Q: The target is a DUF4325 domain-containing protein from Gammaproteobacteria, possibly just one domain of it.

Target sequence: MTKKVVNIDLKKLTGRVFVGRSNGQAARKHFKLDQYSPKENILVFLVPNDTISINSSFFLGLFGRDVQNIGDFKKFFNYVDISKVDERFKEQLQVAVKRSLGSSNYGL

Starting minibinder: NDEDEEAERDFRELLQTVERIMEYIEYQVENTELSEEQREDFRSVAREMMELIRRELENFEGIDNEELTEFARQLLSRLEDLLRRLA

Modelled complex:
């Protein structure tokens, strides 16, 4: 029942403006996220205090595959834990996930 | 197609994000006596944003969207002006 906790800490990347799907996909490769699974892991997403921006496209480039594979808002955030992310970014990430799940339904 | 529309949304969101950050920095330059440390910090952010736009323009090659391409080029020009004002 105990899952392994893995920190996905943006401090390990260069820059303070985390925007764009391609940049999120590059971050996914950097963190080697494909080796983890919701059955075995919890990914704790960490954003440095000096971060200026994270946009929806970056977040979905990084975690969008997991959003689609899990297919459920609540289950996704049980896997990718954003509880330590500054409140100024949280709502945008939640909206990004909701839109991603809505868009994949019926080709929206 | 859906992939092109998604790429267009992604690029527009990136450009809008850059524009908001740039406008904040422009406001600070006009209304605040900035320390050299603060000026260098803003220059670093401006250079980072220019790099992001240039990379996305390369990734956007092959998608025919004159509006977004022009928006990106205008933001690059404004960021260059901002760097001169922060010099």
């Amino acid at each position: 029942m105990t899952k392994k906790v893995v920190n996905i800490d943006l401090k390990k990347l260069t820059g303070r403006v985390f925007v764009g799907r391609s940049n999120g996909q590059a971050a996914r490769k950097h963190f080697k996220l494909d080796q983890y699974s919701p059955k075995e892991n919890i990914l704790v997403f960490l954003v440095p205090n000096d971060t200026i921006s994270i946009n929806s496209s970056f977040f979905l480039g990084l975690f969008g595959r997991d959003v689609q594979n899990i297919g459920d808002f609540k289950k996704f955030f049980n896997y990718v834990d954003i509880s330590k992310v500054d409140e100024r970014f949280k709502e945008q990430l939640q909206v990004a996930v909701k839109r991603s799940l809505g868009s994949s339904n019926y080709g929206l | 197609n859906d992939e092109d529309e998604e790429a267009e949304r992604d690029f527009r969101e990136l450009l809008q994000t850059v524009e908001r950050i740039m406008e904040y920095i422009e406001y600070q330059v006009e209304n605040t006596e900035l320390s050299e440390e603060q000026r260098e910090d803003f220059r670093s952010v401006a250079r980072e944003m220019m790099e992001l736009i240039r990379r996305e323009l390369e990734n956007f090659e092959g998608i025919d969207n004159e509006e977004l391409t022009e928006f990106a080029r205008q933001l690059l020009s404004r960021l260059e002006d901002l760097l001169r004002r922060l010099a």

A: All structures and binding outcomes here are computational predictions, and none has been measured.

Q: What does E48L do in the binder's second helix?

A: It comes out far behind the starting design in the prediction. E48 lies against target G15, R16 and V17 and hydrogen-bonds to the backbone of R16 and V17. Leucine cannot accept hydrogen bonds, which may be why the variant has no reliable binding pose.

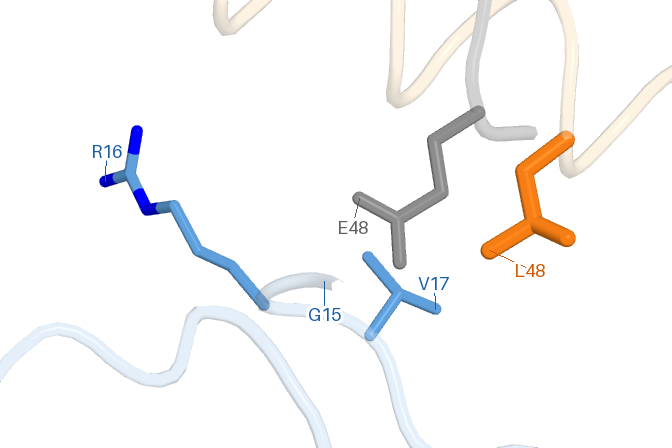
E48L beside target G15, R16 and V17, with the old side chain gray, the new one orange and target residues blue. These views use one predicted model apiece and draw its polar contacts as dashes; a bond that most other predictions lack is treated as absent in the text.

Q: And D10I, in the first helix?

A: The prediction puts it far behind too. Binder D10 forms a salt bridge with target R21 and a hydrogen bond with target S57. Isoleucine can offer neither, and the model no longer places the binder with confidence.

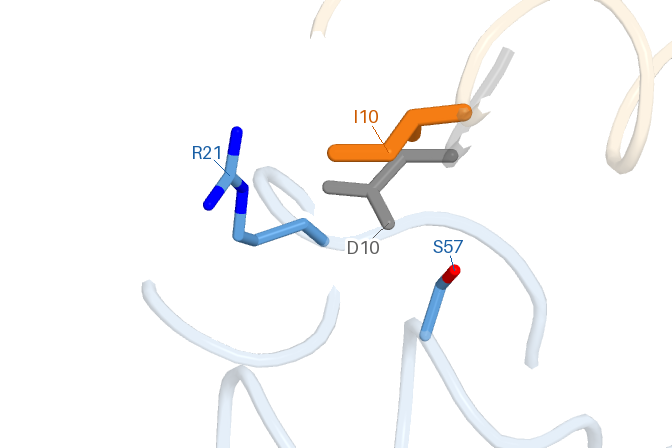
D10I with target R21 and S57.

Q: What about its neighbor, R9F?

A: This variant comes out far ahead in the prediction and becomes the incumbent. Binder R9 has no lasting contact with the target, whereas F9 rests against target R99. Binder D10 also gains a salt bridge to R99, and binder E13 a hydrogen bond to target N55. An aromatic ring is a good partner for arginine, and removing a positive charge may make it easier for R99 to approach.

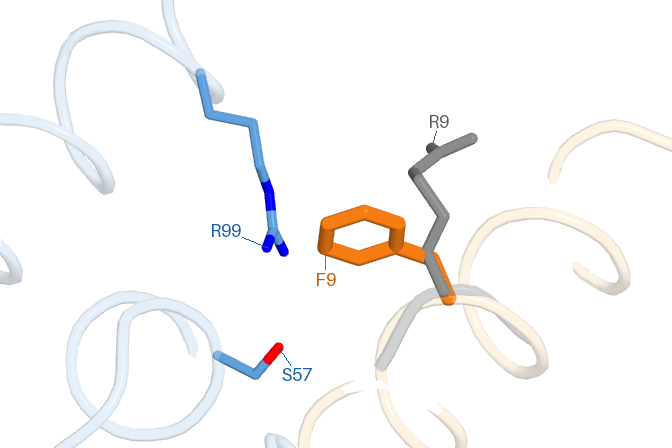
R9F with target S57 and R99.

Q: How does E56A/E58G fare, in the second helix?

A: It falls behind in the prediction. Alanine gives up the hydrogen bond from binder E56 to target S22, while position 58 has no consistent contact before or after. Farther away, binder F9 and D10 lose hold of target R99. The missing bond may matter, but glycine can also loosen a helix, and this variant cannot separate those effects.

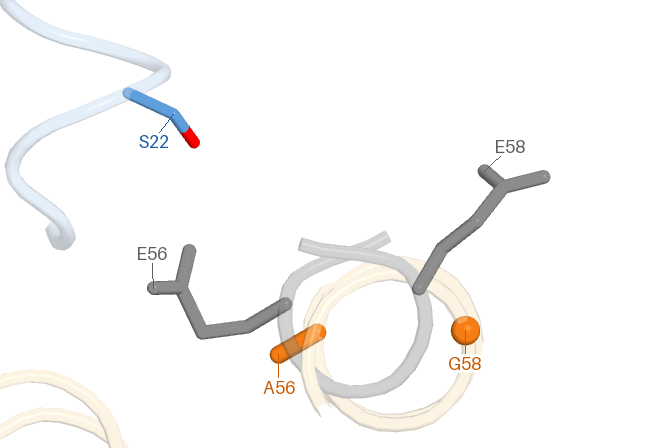
E56A/E58G with target S22.

Q: Suppose the pair is F9L/E56A?

A: That also trails the incumbent in the prediction. Binder L9 does not keep the ring's contact with target R99, and A56 again lacks the bond to target S22. The links from binder D10 to R99 and binder E13 to target N55 disappear as well. Either substitution could be responsible.

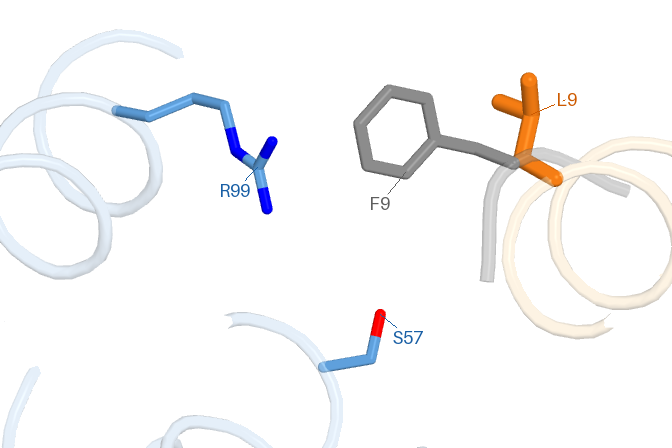
F9L with target S57 and R99.

Q: What happens with E13S/E48L?

A: It lands far behind in the prediction, without a dependable pose. Binder E13, in the first helix, hydrogen-bonds to target N55, S56 and S57, and serine is probably too short to do the same. However, E48L alone already disrupts the starting design, so the cost of E13S is unknown.

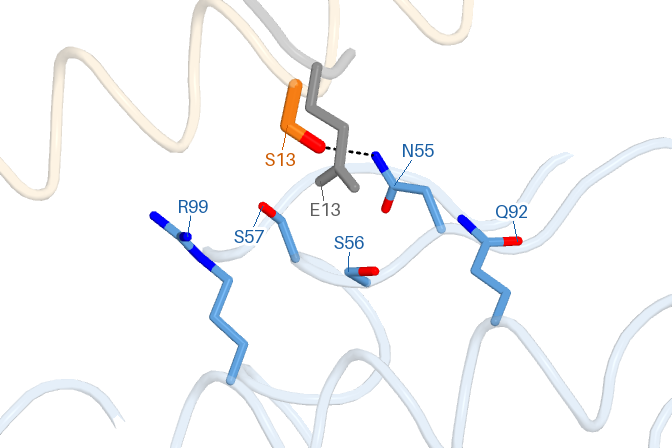
E13S with target N55, S56, S57, Q92 and R99.

Q: And reversing a charge with E48K?

A: In the prediction it comes out far behind. Lysine only grazes target G15, and the backbone bonds to target R16 and V17 are gone. Binder T17 gains a bond to target N55, but binder D10 loses target R99. Lysine donates hydrogen bonds where this loop seems to need an acceptor, and its charge may repel R16.

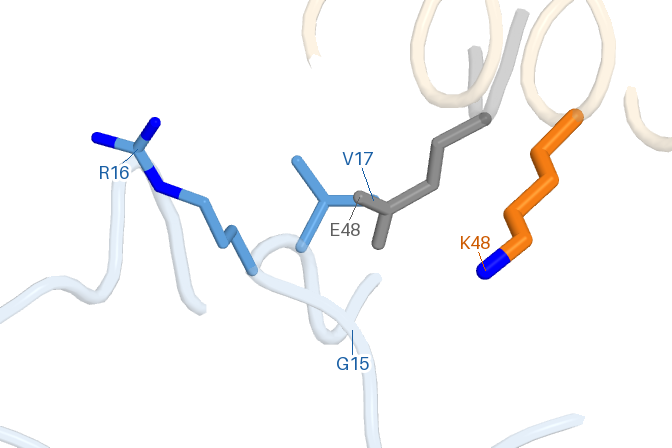
E48K with target G15, R16 and V17.

Q: E13Q keeps the shape and removes the charge. How does it compare?

A: The variant finishes far behind in the prediction. Glutamine still hydrogen-bonds to target N55, S56 and S57, but loses the bond to the S56 backbone, and binder D10 loses its salt bridge with target R99. With so much preserved, the size of the drop suggests that the negative charge itself matters.

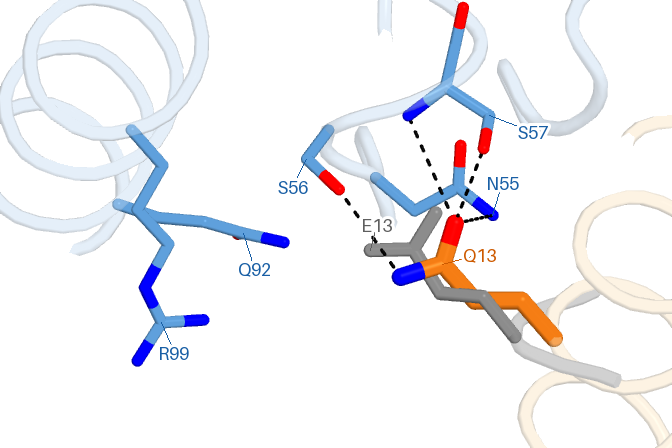
E13Q with target N55, S56, S57, Q92 and R99.

Q: What about E48D, which keeps the charge?

A: It is far behind the incumbent in the prediction. Aspartate is one carbon shorter and merely brushes target G15 and R16, without glutamate's backbone bonds. The position apparently needs reach as well as a carboxylate.

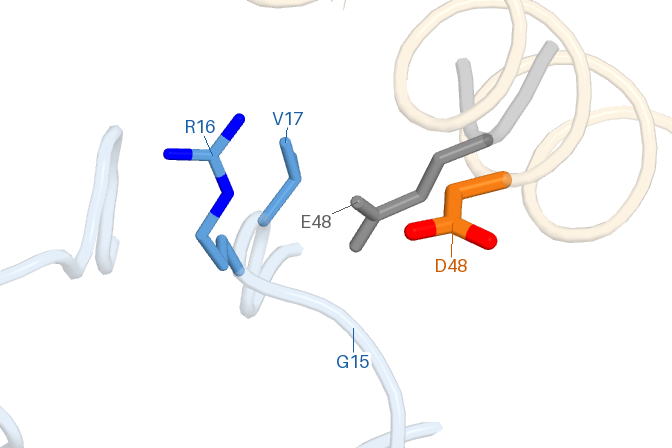
E48D with target G15, R16 and V17.

Q: And swapping both acids, D10E/E48D?

A: The prediction leaves this pair far behind, with no trustworthy pose. In the incumbent, binder D10 bridges target R21 and R99 and bonds to target S57, while binder E48 holds the target loop. Both charges survive, but their reach changes. Since E48D is costly alone, this says little about D10E.

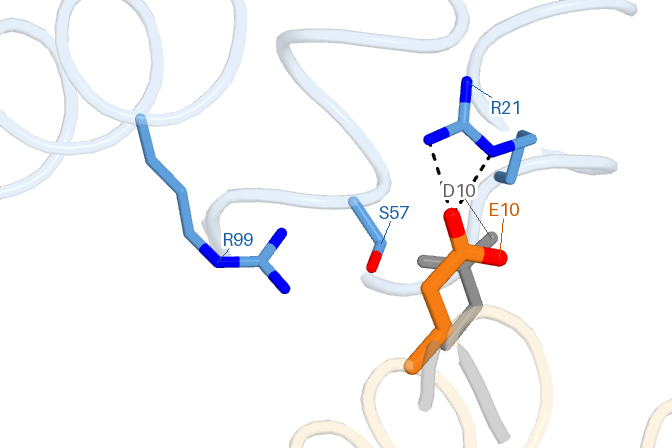
D10E with target R21, S57 and R99.

Q: How does V45L/E48A do, in the second helix?

A: It too comes out far behind in the prediction. Binder L45 touches target I52 just as valine does, but A48 loses steady contact with the target altogether. Given the other variants at 48, the missing glutamate is the likelier cause, though V45L is not isolated.

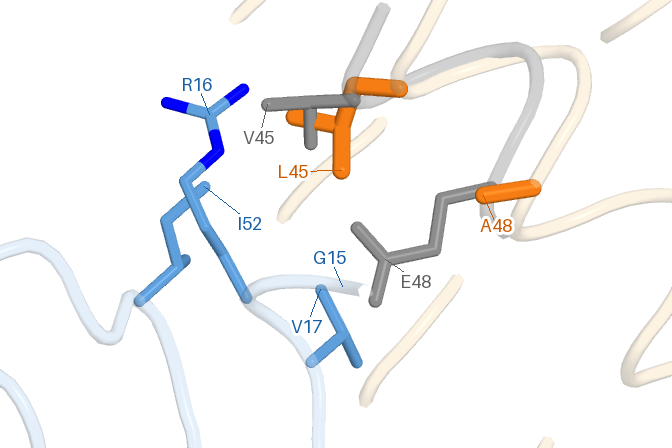
V45L/E48A with target G15, R16, V17 and I52.

Q: What does L14T do in the first helix?

A: It moves ahead in the prediction and is the new incumbent, retaining F9. Binder L14 touches only target V19. Threonine keeps that contact, nestles against target G20, and hydrogen-bonds to the G20 backbone and target N55. Binder E13 gives up its bonds to N55 and the target S56 backbone, while binder M49 and L52 gain contacts with target V17 and N23, respectively. A small side chain with both methyl and hydroxyl groups seems to suit this partly polar spot.

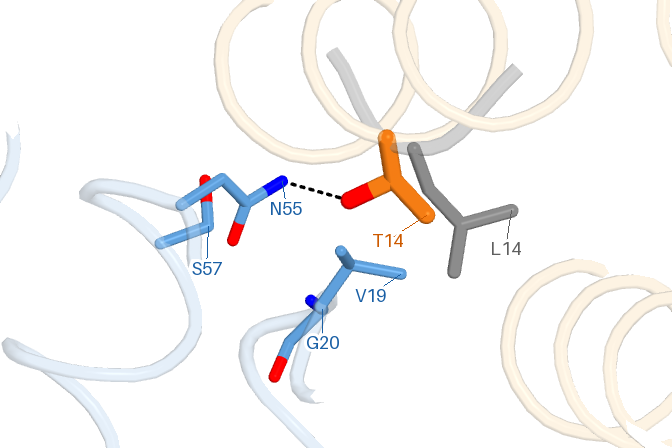
L14T with target V19, G20, N55 and S57.

Q: What about E56A by itself?

A: Against the new incumbent, it drops far behind in the prediction. Binder E56 here lies against target G20 and bonds to the backbone of target R21 and S22, as well as the S22 side chain. Alanine keeps none of this, and binder T14 slips off G20. The carboxylate probably caps exposed backbone NH groups at the start of a target helix.

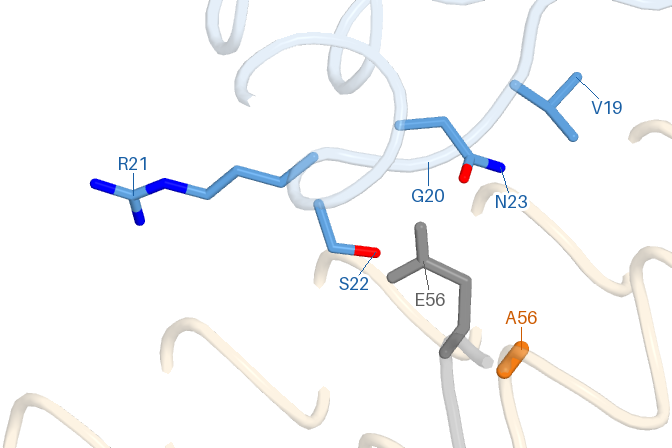
E56A with target V19, G20, R21, S22 and N23.

Q: And shortening a first-helix acid with E13D?

A: That comes out far behind in the prediction. Binder E13 now bonds to target S56 and S57 and forms a salt bridge with target R99. Aspartate manages only to touch and bond to target N55, presumably because it cannot reach the others.

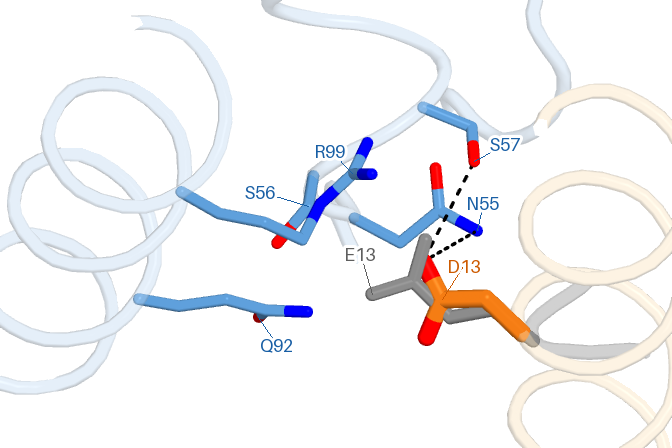
E13D with target N55, S56, S57, Q92 and R99.

Q: How does E13Q fare with T14 present?

A: Again the prediction places it far behind. Glutamine keeps the bonds to target S57 but loses target N55 and S56, and cannot form the salt bridge to target R99. Binder D10 loses R99 too. Together with E13D, this suggests that position 13 needs both length and charge.

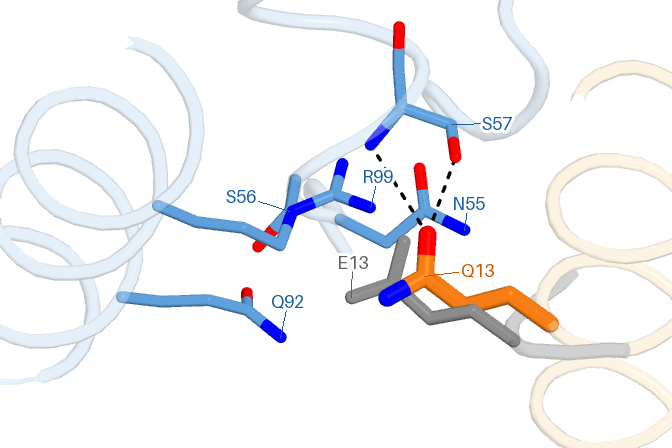
E13Q with target N55, S56, S57, Q92 and R99.

Q: What about E5R/M49L, one in each helix?

A: The pair comes out behind in the prediction. Binder position 5 has no regular target contact either way, and L49 touches target V17 as methionine does. Elsewhere, binder T14 loses its bonds to target G20 and N55, and binder L52 shifts from V17 to target V19. The contacts do not reveal which substitution causes this.

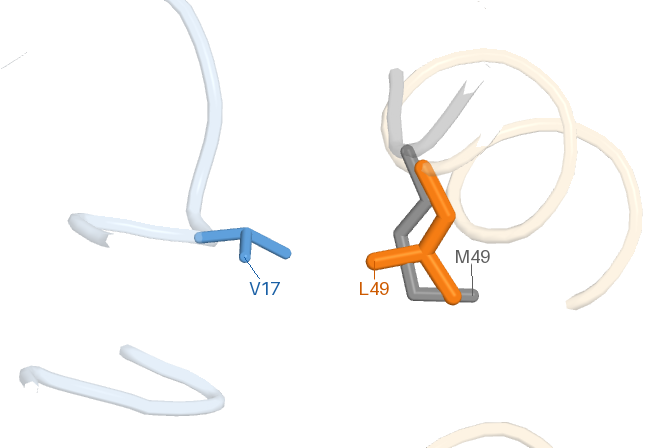
M49L with target V17.

Q: And E6K, near the start of the first helix?

A: It ends up far behind in the prediction. Binder E6 forms salt bridges with target R21 and R99, whereas lysine makes only a glancing contact with target Y106. Binder E56 also loses part of its grip. A positive charge near these arginines probably turns attraction into repulsion.

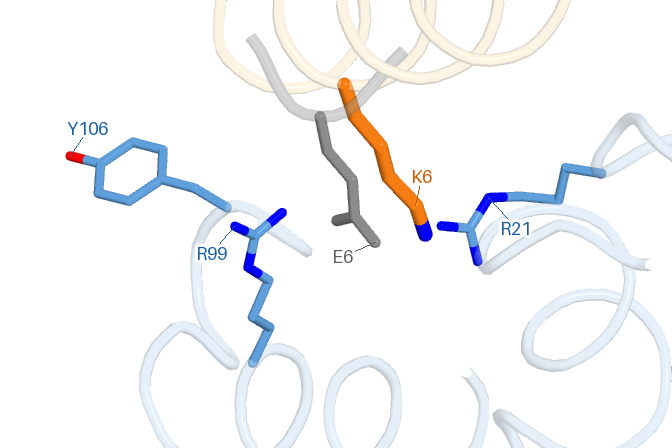
E6K with target R21, R99 and Y106.

Q: What happens with T17S/G62A?

A: This variant comes out ahead in the prediction, and both substitutions join the incumbent. In the first helix, S17 keeps threonine's contact with target V19 and adds a hydrogen bond to target N55. Binder L52 also gains contact with V19. Position 62 stays clear of the target, though alanine may steady the second helix. Neither substitution appears alone, so the credit cannot be assigned.

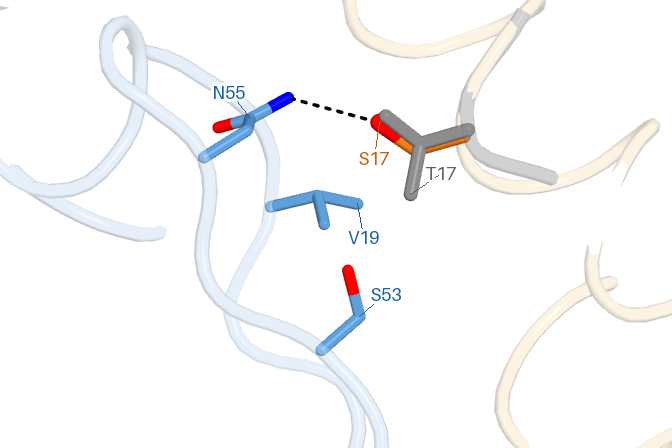
T17S with target V19, S53 and N55.

Q: And D10E on its own?

A: It falls far behind in the prediction. Glutamate keeps the salt bridge to target R21 but loses the one to target R99, and its bond with target S57 now involves the backbone. Binder E6 loses its bridge to R21, and binder E13 its bond to target S56. The extra carbon seems to upset a closely fitted polar network.

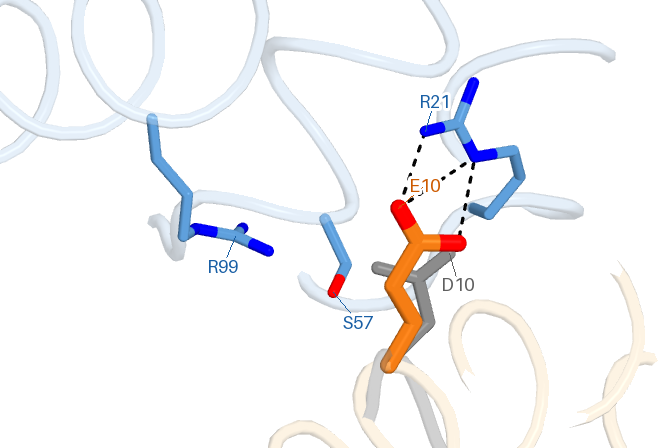
D10E with target R21, S57 and R99.

Q: Which design is best overall?

A: The one carrying R9F/L14T/T17S/G62A. It comes out far ahead of the start in the prediction, with a confidently modelled interface.

Final sequence: NDEDEEAEFDFRETLQSVERIMEYIEYQVENTELSEEQREDFRSVAREMMELIRRELENFEAIDNEELTEFARQLLSRLEDLLRRLA

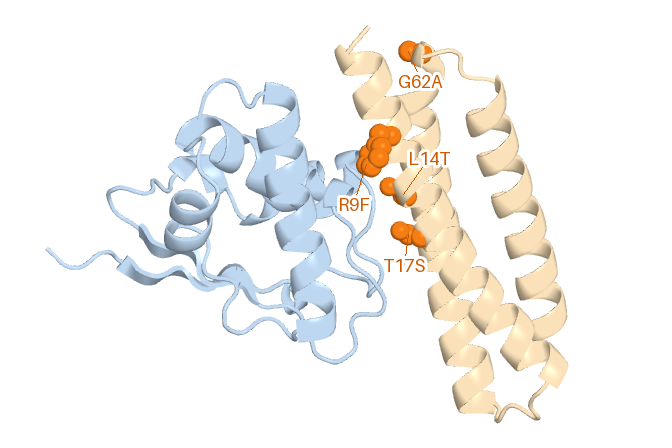
The final complex, with the target pale blue, the binder pale orange and side chains that differ from the start as orange spheres.

Q: What does this target want from a binder?

A: The predictions favor precisely placed acids. On the first helix, binder E6, D10 and E13 engage target R21 and R99, with D10 and E13 also bonding to target S57. On the second, binder E48 and E56 hold target backbone at R16 and V17 and from R21 to N23. Length matters: aspartate is preferred at 10, and glutamate at 13 and 48.

They also favor phenylalanine at binder position 9, against target R99, and threonine at 14, by target G20 and N55. Serine at 17 bonds to N55 too, though its benefit is seen only together with A62. Binder I21, V45, M49 and L52 cover the hydrophobic patch of target V17, V19 and I52, while binder D41 and N59 meet target R16 and S22; their individual importance is untested.

The changes to avoid, by these predictions, are lysine at binder positions 6 or 48, uncharged replacements for the acids at 10, 13, 48 and 56, and swaps between aspartate and glutamate at 10, 13 or 48.